# Nanobody variants against a DUF6188 family protein

The target is a DUF6188 family protein from Rhodococcus fascians.

Target sequence: MTGPLRALISRSVTAVDVGCTLVLRTSGGYEILVESTLSASGSETDELEGSRYEHASNPLNFVGRVIEQARVSDDGALRLMFNDGTTLVAPADPDYEAWTISGPGGAMVVSMPGGGLAIWD

Starting nanobody, numbered sequentially along the chain: QVQLVESGGGLVQSGDSLRLSCTASGRIFSILDMGWYRQAPGKRRELVADIDRDGDTVYADSVKGRFTISRDNTKDTVYLQMNSLKPEDTAVYYCNAYDFREEEDYWGKGTQVTVSS

Predicted structure:
Amino acid sequence: MTGPLRALISRSVTAVDVGCTLVLRTSGGYEILVESTLSASGSETDELEGSRYEHASNPLNFVGRVIEQARVSDDGALRLMFNDGTTLVAPADPDYEAWTISGPGGAMVVSMPGGGLAIWD
Amino acid sequence: QVQLVESGGGLVQSGDSLRLSCTASGRIFSILDMGWYRQAPGKRRELVADIDRDGDTVYADSVKGRFTISRDNTKDTVYLQMNSLKPEDTAVYYCNAYDFREEEDYWGKGTQVTVSS
């Protein structure tokens, strides 16, 4: 898989929008849209354990991080590893599109229902 | 299991060149995506360069134009040619292999590169 996934490597996250969906924008004009549930790992501090009333911004604030790996697992999950050792995992969804990577020139990867990929370069 | 052995590190002067090598064993080399990472004292490990199984390359901005990653599938070896070295390139350099079928990363033990001013 070389197209838009490889193009994310070494890009920095320049903006994050958290709403009904998660959107990461990167240097080089790429956008990662996550519509499914996701997880992030590698959190650094245990202050978050003391509060369940998290303001929703902290664990999803990726601005300034550099993508060092961008991979899709056999079951269709998008896995991003950042330069601070943290990861973001967006699983495939059996019924809906789960995530989309889009970039300049119409480059696009869509996680189709069931985990298959649709790719435009 | 994939085993990775790095070589080619050393002490050099600013402006010098070095070539690192990493030889892989234990799995078919042609299906591995290979990379070089580095870790300076007190810093996190960072990507330097990546070359996938099809030969497509990616470089960190800090090394573009100075470093070249390449692979020789007949020798099961990935290389990092490092030109115009600077003191900020001083780090332990680690070879990485990713086996997409097993979805596993493998790491070498690293080779020290020291660039004096």

Structures and outcomes alike are computed rather than measured, so every statement about binding is a prediction drawn from a model of the interface.

## The CDR3 side of the interface

With asparagine in place of Asp105 in the binder's CDR3, predicted binding is improved. The aspartate forms a salt bridge with target Arg71, whereas the neutral amide hydrogen-bonds to target Gln69. Binder Asp33 takes over the pairing with Arg71, and binder Tyr37 settles against target Glu68 and Met81. These gains apparently outweigh the loss of backbone hydrogen bonds to target Asp74 and Asp84. This variant becomes the template.

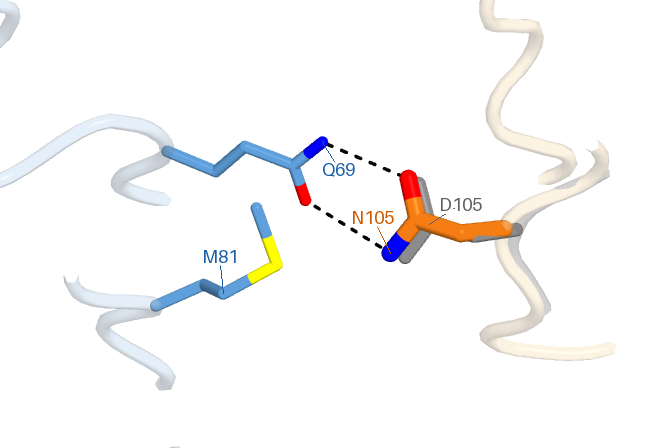
Asparagine in place of Asp105 near target Gln69 and Met81, with the old binder laid onto the new pose, the old side chain gray, the new one orange and target residues blue. Here and below, any dashes link polar atoms that lie close in one sampled model; the text counts only contacts that most of the models share.

The next variant has tyrosine in place of both Asp52 and Val58 in CDR2, and threonine in place of both Asn96 and Asn105 in CDR3. It underperforms badly in silico and yields no reliable bound structure. In the template, Asp52 pairs with target Arg6, Val58 rests on target Ile9, and both asparagines hydrogen-bond to target Gln69. With all of these disturbed together, no single mutation can be blamed.

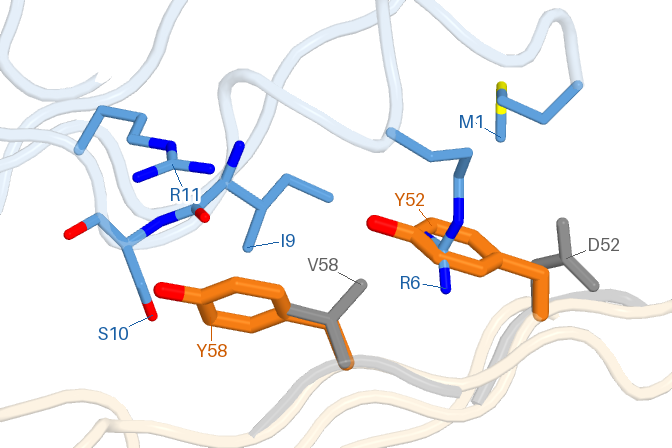
Tyrosine in place of Asp52 and Val58, laid onto the template's pose near target Arg6 and Ile9.

Serine in place of Arg101 in CDR3 leaves predicted binding essentially unchanged. Neither side chain holds a lasting contact with the target. Neighboring Phe100 comes to lie against target Arg71, to no evident benefit, and the template is kept.

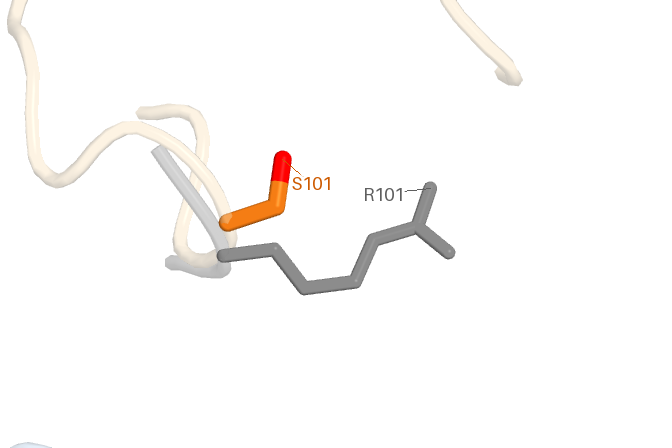
Serine in place of Arg101, with no target residue close enough to draw.

Proline in place of Glu103 in CDR3 comes out level in the prediction. The glutamate hydrogen-bonds to target Ser73 and forms a salt bridge with target Arg79, while the proline ring simply sits against both. Binder Asp50 gains a salt bridge with target Arg71, and binder Phe100 a backbone hydrogen bond with target Asp74. The exchange seems roughly even and is not adopted.

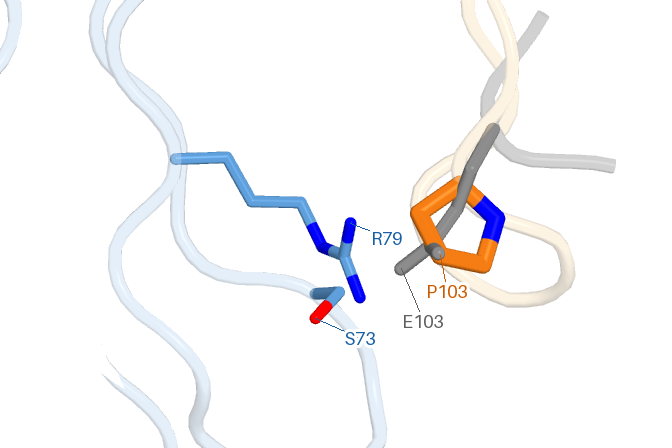
Proline in place of Glu103, beside target Ser73 and Arg79.

A variant combining tryptophan in place of Tyr98, tyrosine in place of Phe100, serine in place of Arg101 and proline in place of Glu103 outperforms the template in silico. Tyr98 lies against target Arg71, and the larger tryptophan reaches Arg79 as well. Where Phe100 only grazes target Asp74, Tyr100 makes a backbone hydrogen bond with it and covers target Arg71 and Val72. Pro103 and binder Asp50 make the contacts seen with proline alone, and Ser101 stays peripheral.

Aromatic rings suit arginine's flat, charged end. Since the serine and proline are each neutral alone, the rings are a plausible source of the gain, though neither is tested separately. All four mutations enter the template.

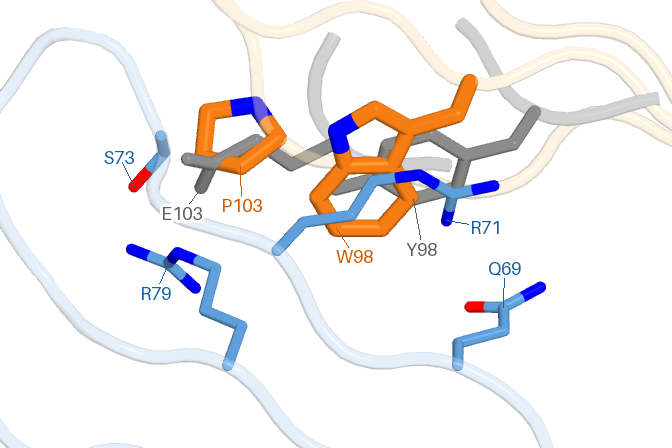
Tryptophan in place of Tyr98 and proline in place of Glu103, with target Gln69, Arg71, Ser73 and Arg79.

## The loops around target Arg6 and Arg71

Predicted binding is about the same with isoleucine in place of Thr57 in CDR2. Either residue only brushes target Arg6, so a more hydrophobic side chain probably has little to bury. Threonine stays.

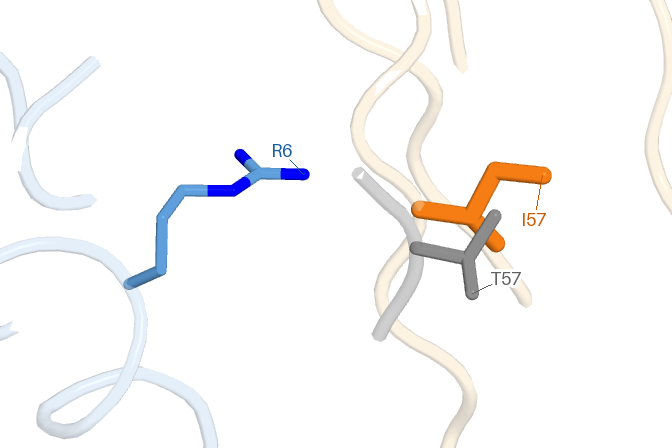
Isoleucine in place of Thr57, near target Arg6.

Another variant carries asparagine in place of Asp33, serine in place of both Asp52 and Asn96, and proline in place of Asn105. It comes out far behind in the prediction, with no dependable docking arrangement. The mutations remove the charges that pair Asp33 in CDR1 with target Arg71 and Asp52 with target Arg6, along with the amide that bonds position 105 to target Gln69. Asn96 makes only glancing contact in this template. The lost charges are a likely cause, but their share cannot be separated.

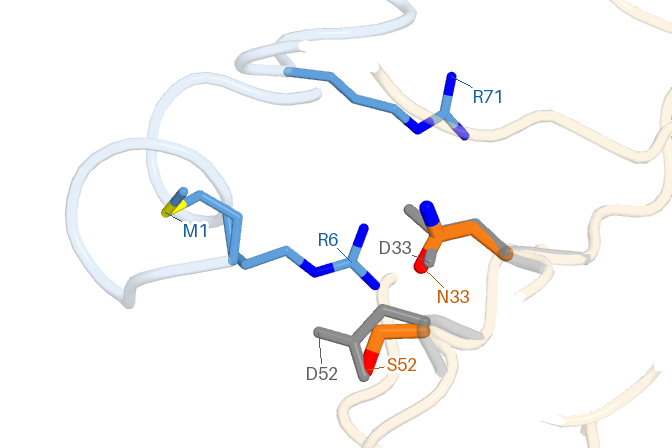
Serine in place of Asp52 and asparagine in place of Asp33, laid onto the template's pose with target Arg6 and Arg71.

Threonine in place of Tyr100 sharply reduces predicted binding. It keeps the backbone hydrogen bond with target Asp74, adds another bond to that residue and touches target Ser73, but it no longer covers target Arg71 and Val72. Distant contacts shift too: binder Leu47 lets go of target Glu68, which pairs with binder Arg45 instead. The ring's packing appears to be worth more than the added polar contacts, and Tyr100 is retained.

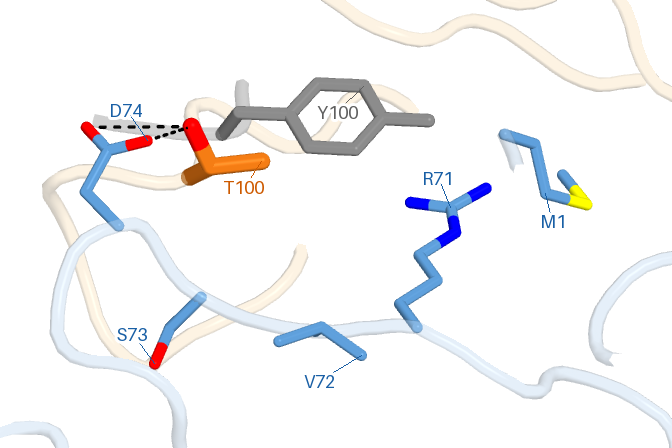
Threonine in place of Tyr100, with target Arg71, Val72, Ser73 and Asp74.

The reversion to aspartate in place of Asn105 underperforms by a wide margin in silico. Aspartate keeps the hydrogen bond to target Gln69 and adds a salt bridge with target Arg71, which binder Asn96 also engages. However, binder Asp33 loses its own bridge to that arginine, and Pro103 comes away from target Ser73 and Arg79. Together with the first variant, this suggests that an acid at 105 competes with Asp33 for Arg71. Asn105 remains.

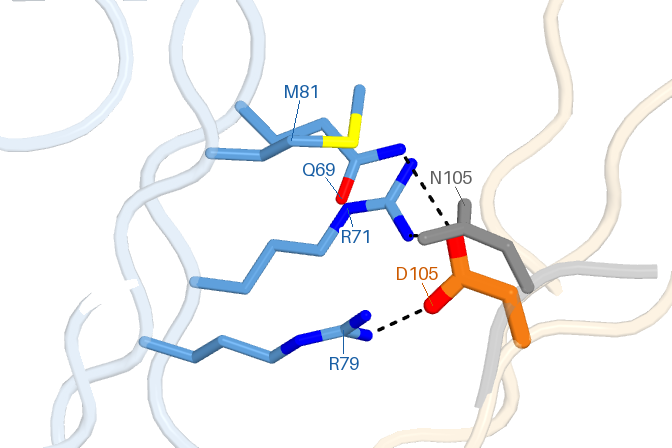
Aspartate in place of Asn105, with target Gln69, Arg71, Arg79 and Met81.

With asparagine in place of Asp50 in CDR2, the design comes out behind in the prediction. The aspartate bridges target Arg6 and Arg71, but the similarly sized amide manages only a hydrogen bond to Arg71. Binder Asp52 also loses Arg6, and a new salt bridge from binder Arg53 to target Asp74 does not make up the difference. The charge at 50 seems to hold both arginines in position, and it stays in the template.

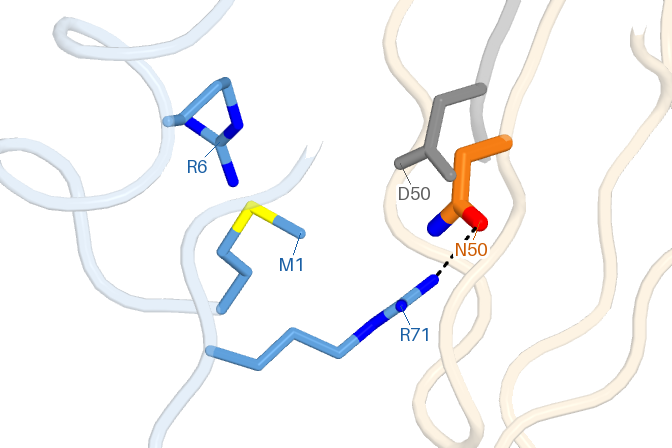
Asparagine in place of Asp50, with target Met1, Arg6 and Arg71.

## The CDR3 edge

Predicted binding is greatly reduced by isoleucine in place of Pro103. The proline rests on target Ser73 and Arg79, whereas isoleucine leaves both and meets target Val89. Glutamate is tolerated here in an earlier template, so a ring is evidently not essential. More likely, the branched hydrophobic side chain fits this polar spot poorly and shifts the pose. Proline is kept.

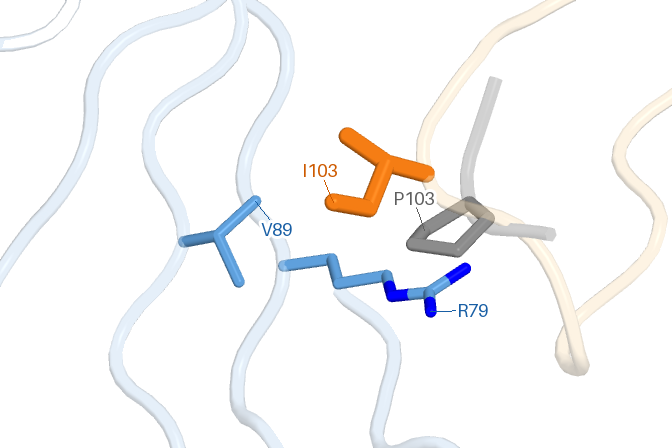
Isoleucine in place of Pro103, with target Arg79 and Val89 and the old binder laid onto the new pose.

Lysine in place of Glu104 comes out ahead in the prediction. Neither residue touches the target consistently, so the contacts do not explain the gain. Reversing the charge could alter the loop's conformation or its long-range electrostatics, but that is conjecture. Lys104 joins the template.

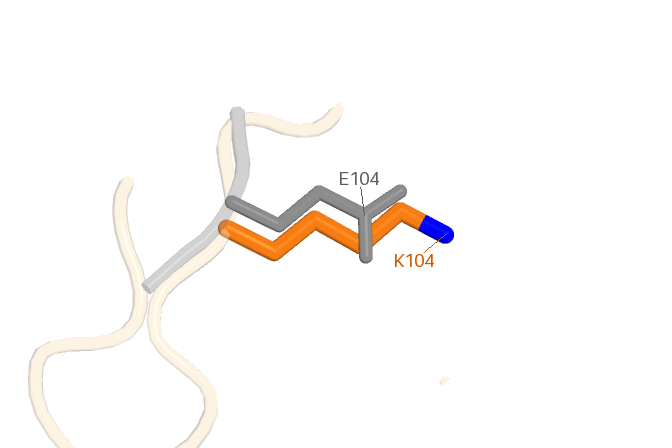
Lysine in place of Glu104, with no target residue close enough to draw.

## The CDR2 and CDR1 side of the interface

A variant with proline in place of Asp50, tryptophan in place of Ile51, threonine in place of Asp52 and threonine in place of Ser101 falls far behind in silico. No credible complex emerges. Ile51 and Ser101 are marginal to the interface, but Asp50 pairs with target Arg6 and Arg71, and Asp52 with Arg6. Losing both acids is a reasonable explanation, although proline and tryptophan could also distort the binder's strand.

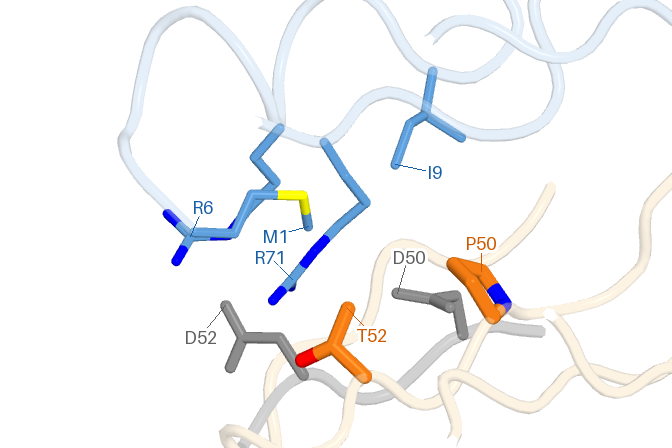
Threonine in place of Asp52 and proline in place of Asp50, with target Arg6, Ile9 and Arg71.

On the current template, isoleucine in place of Thr57 again leaves predicted binding unchanged. The position still only skims target Arg6, and the mutation is not carried forward.

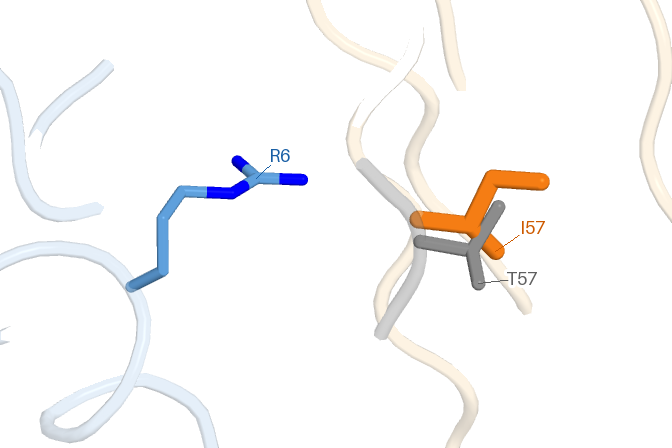
Isoleucine in place of Thr57, beside target Arg6.

Phenylalanine in place of Asp50 underperforms heavily in silico, and the model finds no trustworthy placement for the binder. This mutation alone removes the charge shared by target Arg6 and Arg71 and puts a bulky ring between them. Aromatic residues sit well against Arg71 from CDR3, but this position appears to need an acid.

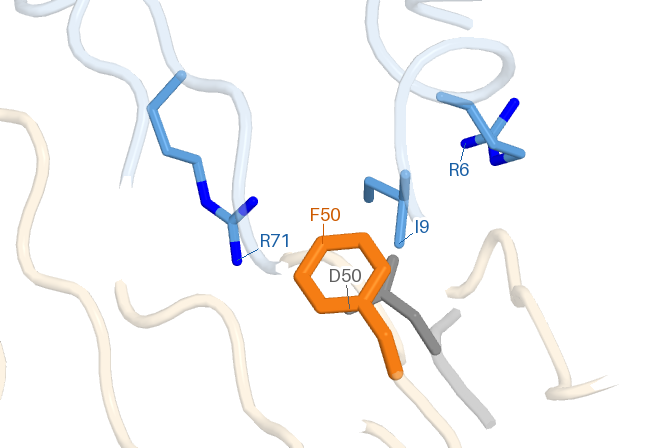
Phenylalanine in place of Asp50, with target Arg6, Ile9 and Arg71.

Leucine in place of Met34 in CDR1 makes no real difference to predicted binding. Both are hydrophobic and neither engages the target steadily, so the template keeps methionine.

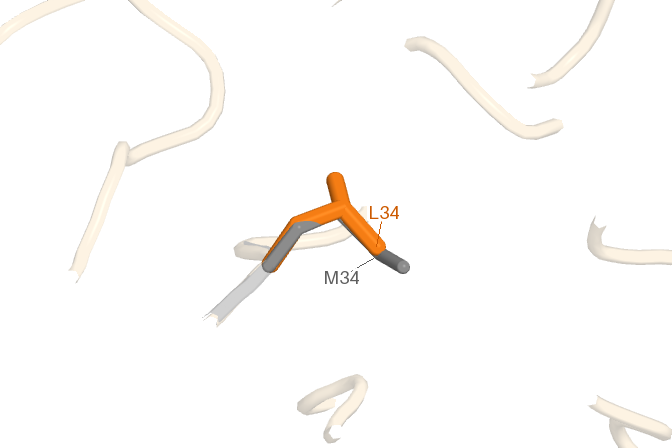
Leucine in place of Met34, with no target residue close enough to draw.

With leucine in place of Ile31, also in CDR1, the prediction comes out even. The swap of isomers involves no persistent target contact and is not adopted.

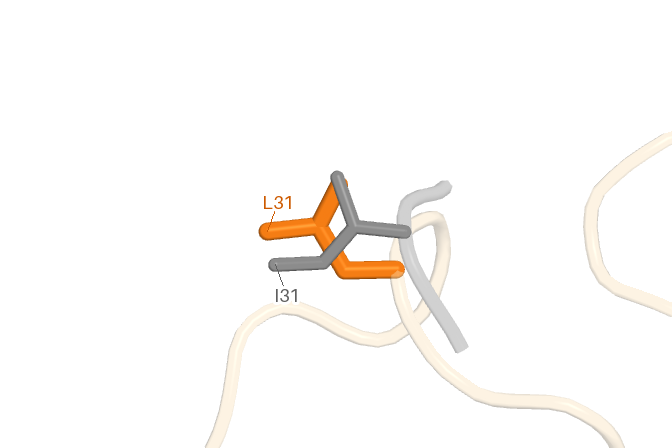
Leucine in place of Ile31, with no target residue close enough to draw.

Asparagine in place of Asp50, now alongside Lys104, strongly reduces predicted binding. Once more, a hydrogen bond to target Arg71 replaces the salt bridges to both arginines. Binder Asp52 and Asp56 also release target Arg6, while binder Val58 moves against it. The repeated result supports the inference that Asp50 organizes the contacts around Arg6.

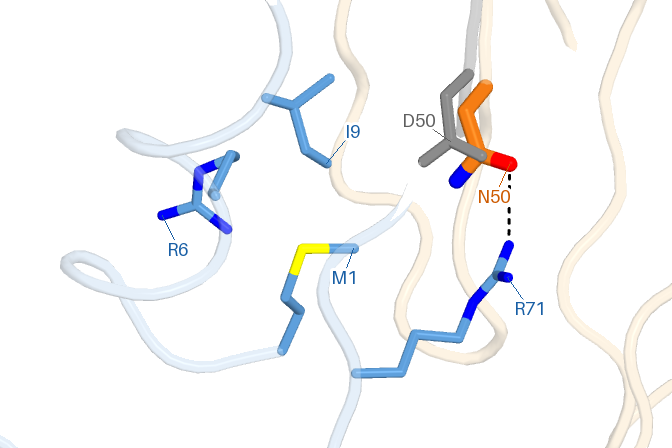
Asparagine in place of Asp50, with target Arg6, Ile9 and Arg71.

## The interface as a whole

The best design is the template carrying Trp98, Tyr100, Ser101, Pro103, Lys104 and Asn105. It far outperforms the starting nanobody in silico, and its interface is modeled with confidence.

Final sequence: QVQLVESGGGLVQSGDSLRLSCTASGRIFSILDMGWYRQAPGKRRELVADIDRDGDTVYADSVKGRFTISRDNTKDTVYLQMNSLKPEDTAVYYCNAWDYSEPKNYWGKGTQVTVSS

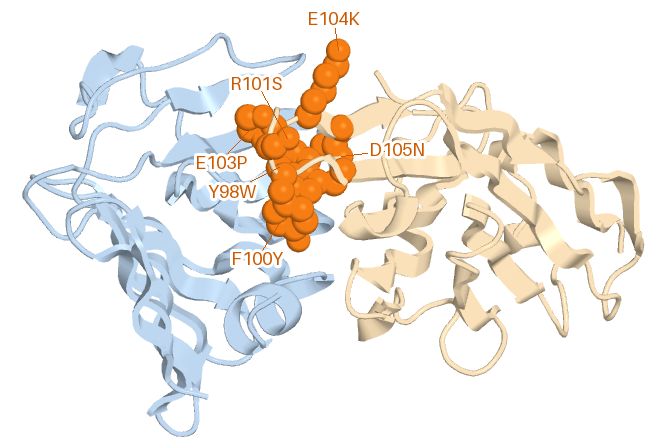
The whole final complex, with the target pale blue, the binder pale orange and the side chains that differ from the start as orange spheres.

The predictions favor a binder that meets the target's arginines with well-placed acids and aromatic rings. Binder Asp50 bridges target Arg6 and Arg71, supported by Asp52 and Asp56 at Arg6 and by Asp33 at Arg71. Of these, only Asp50 is tested alone, and even its amide counterpart lowers predicted binding. In CDR3, Trp98 spans target Arg71 and Arg79, and an aromatic residue at 100 covers Arg71 and Val72. Proline at 103 fits against target Ser73 and Arg79.

Neutral amides at binder positions 96 and 105 serve target Gln69. Around them, framework Tyr37, Leu47 and Trp107 cover the patch at target Glu68 and Met81, while binder Val58 rests on target Ile9. Lysine is favored over glutamate at 104 for reasons the contacts leave open, and the single mutations tried at 31, 34, 57 and 101 matter little.

The predictions argue against neutralizing or enlarging Asp50, trading the ring at 100 for a small polar side chain, or putting isoleucine at 103. They also disfavor aspartate at 105, where an extra salt bridge to target Arg71 appears to displace a more useful arrangement.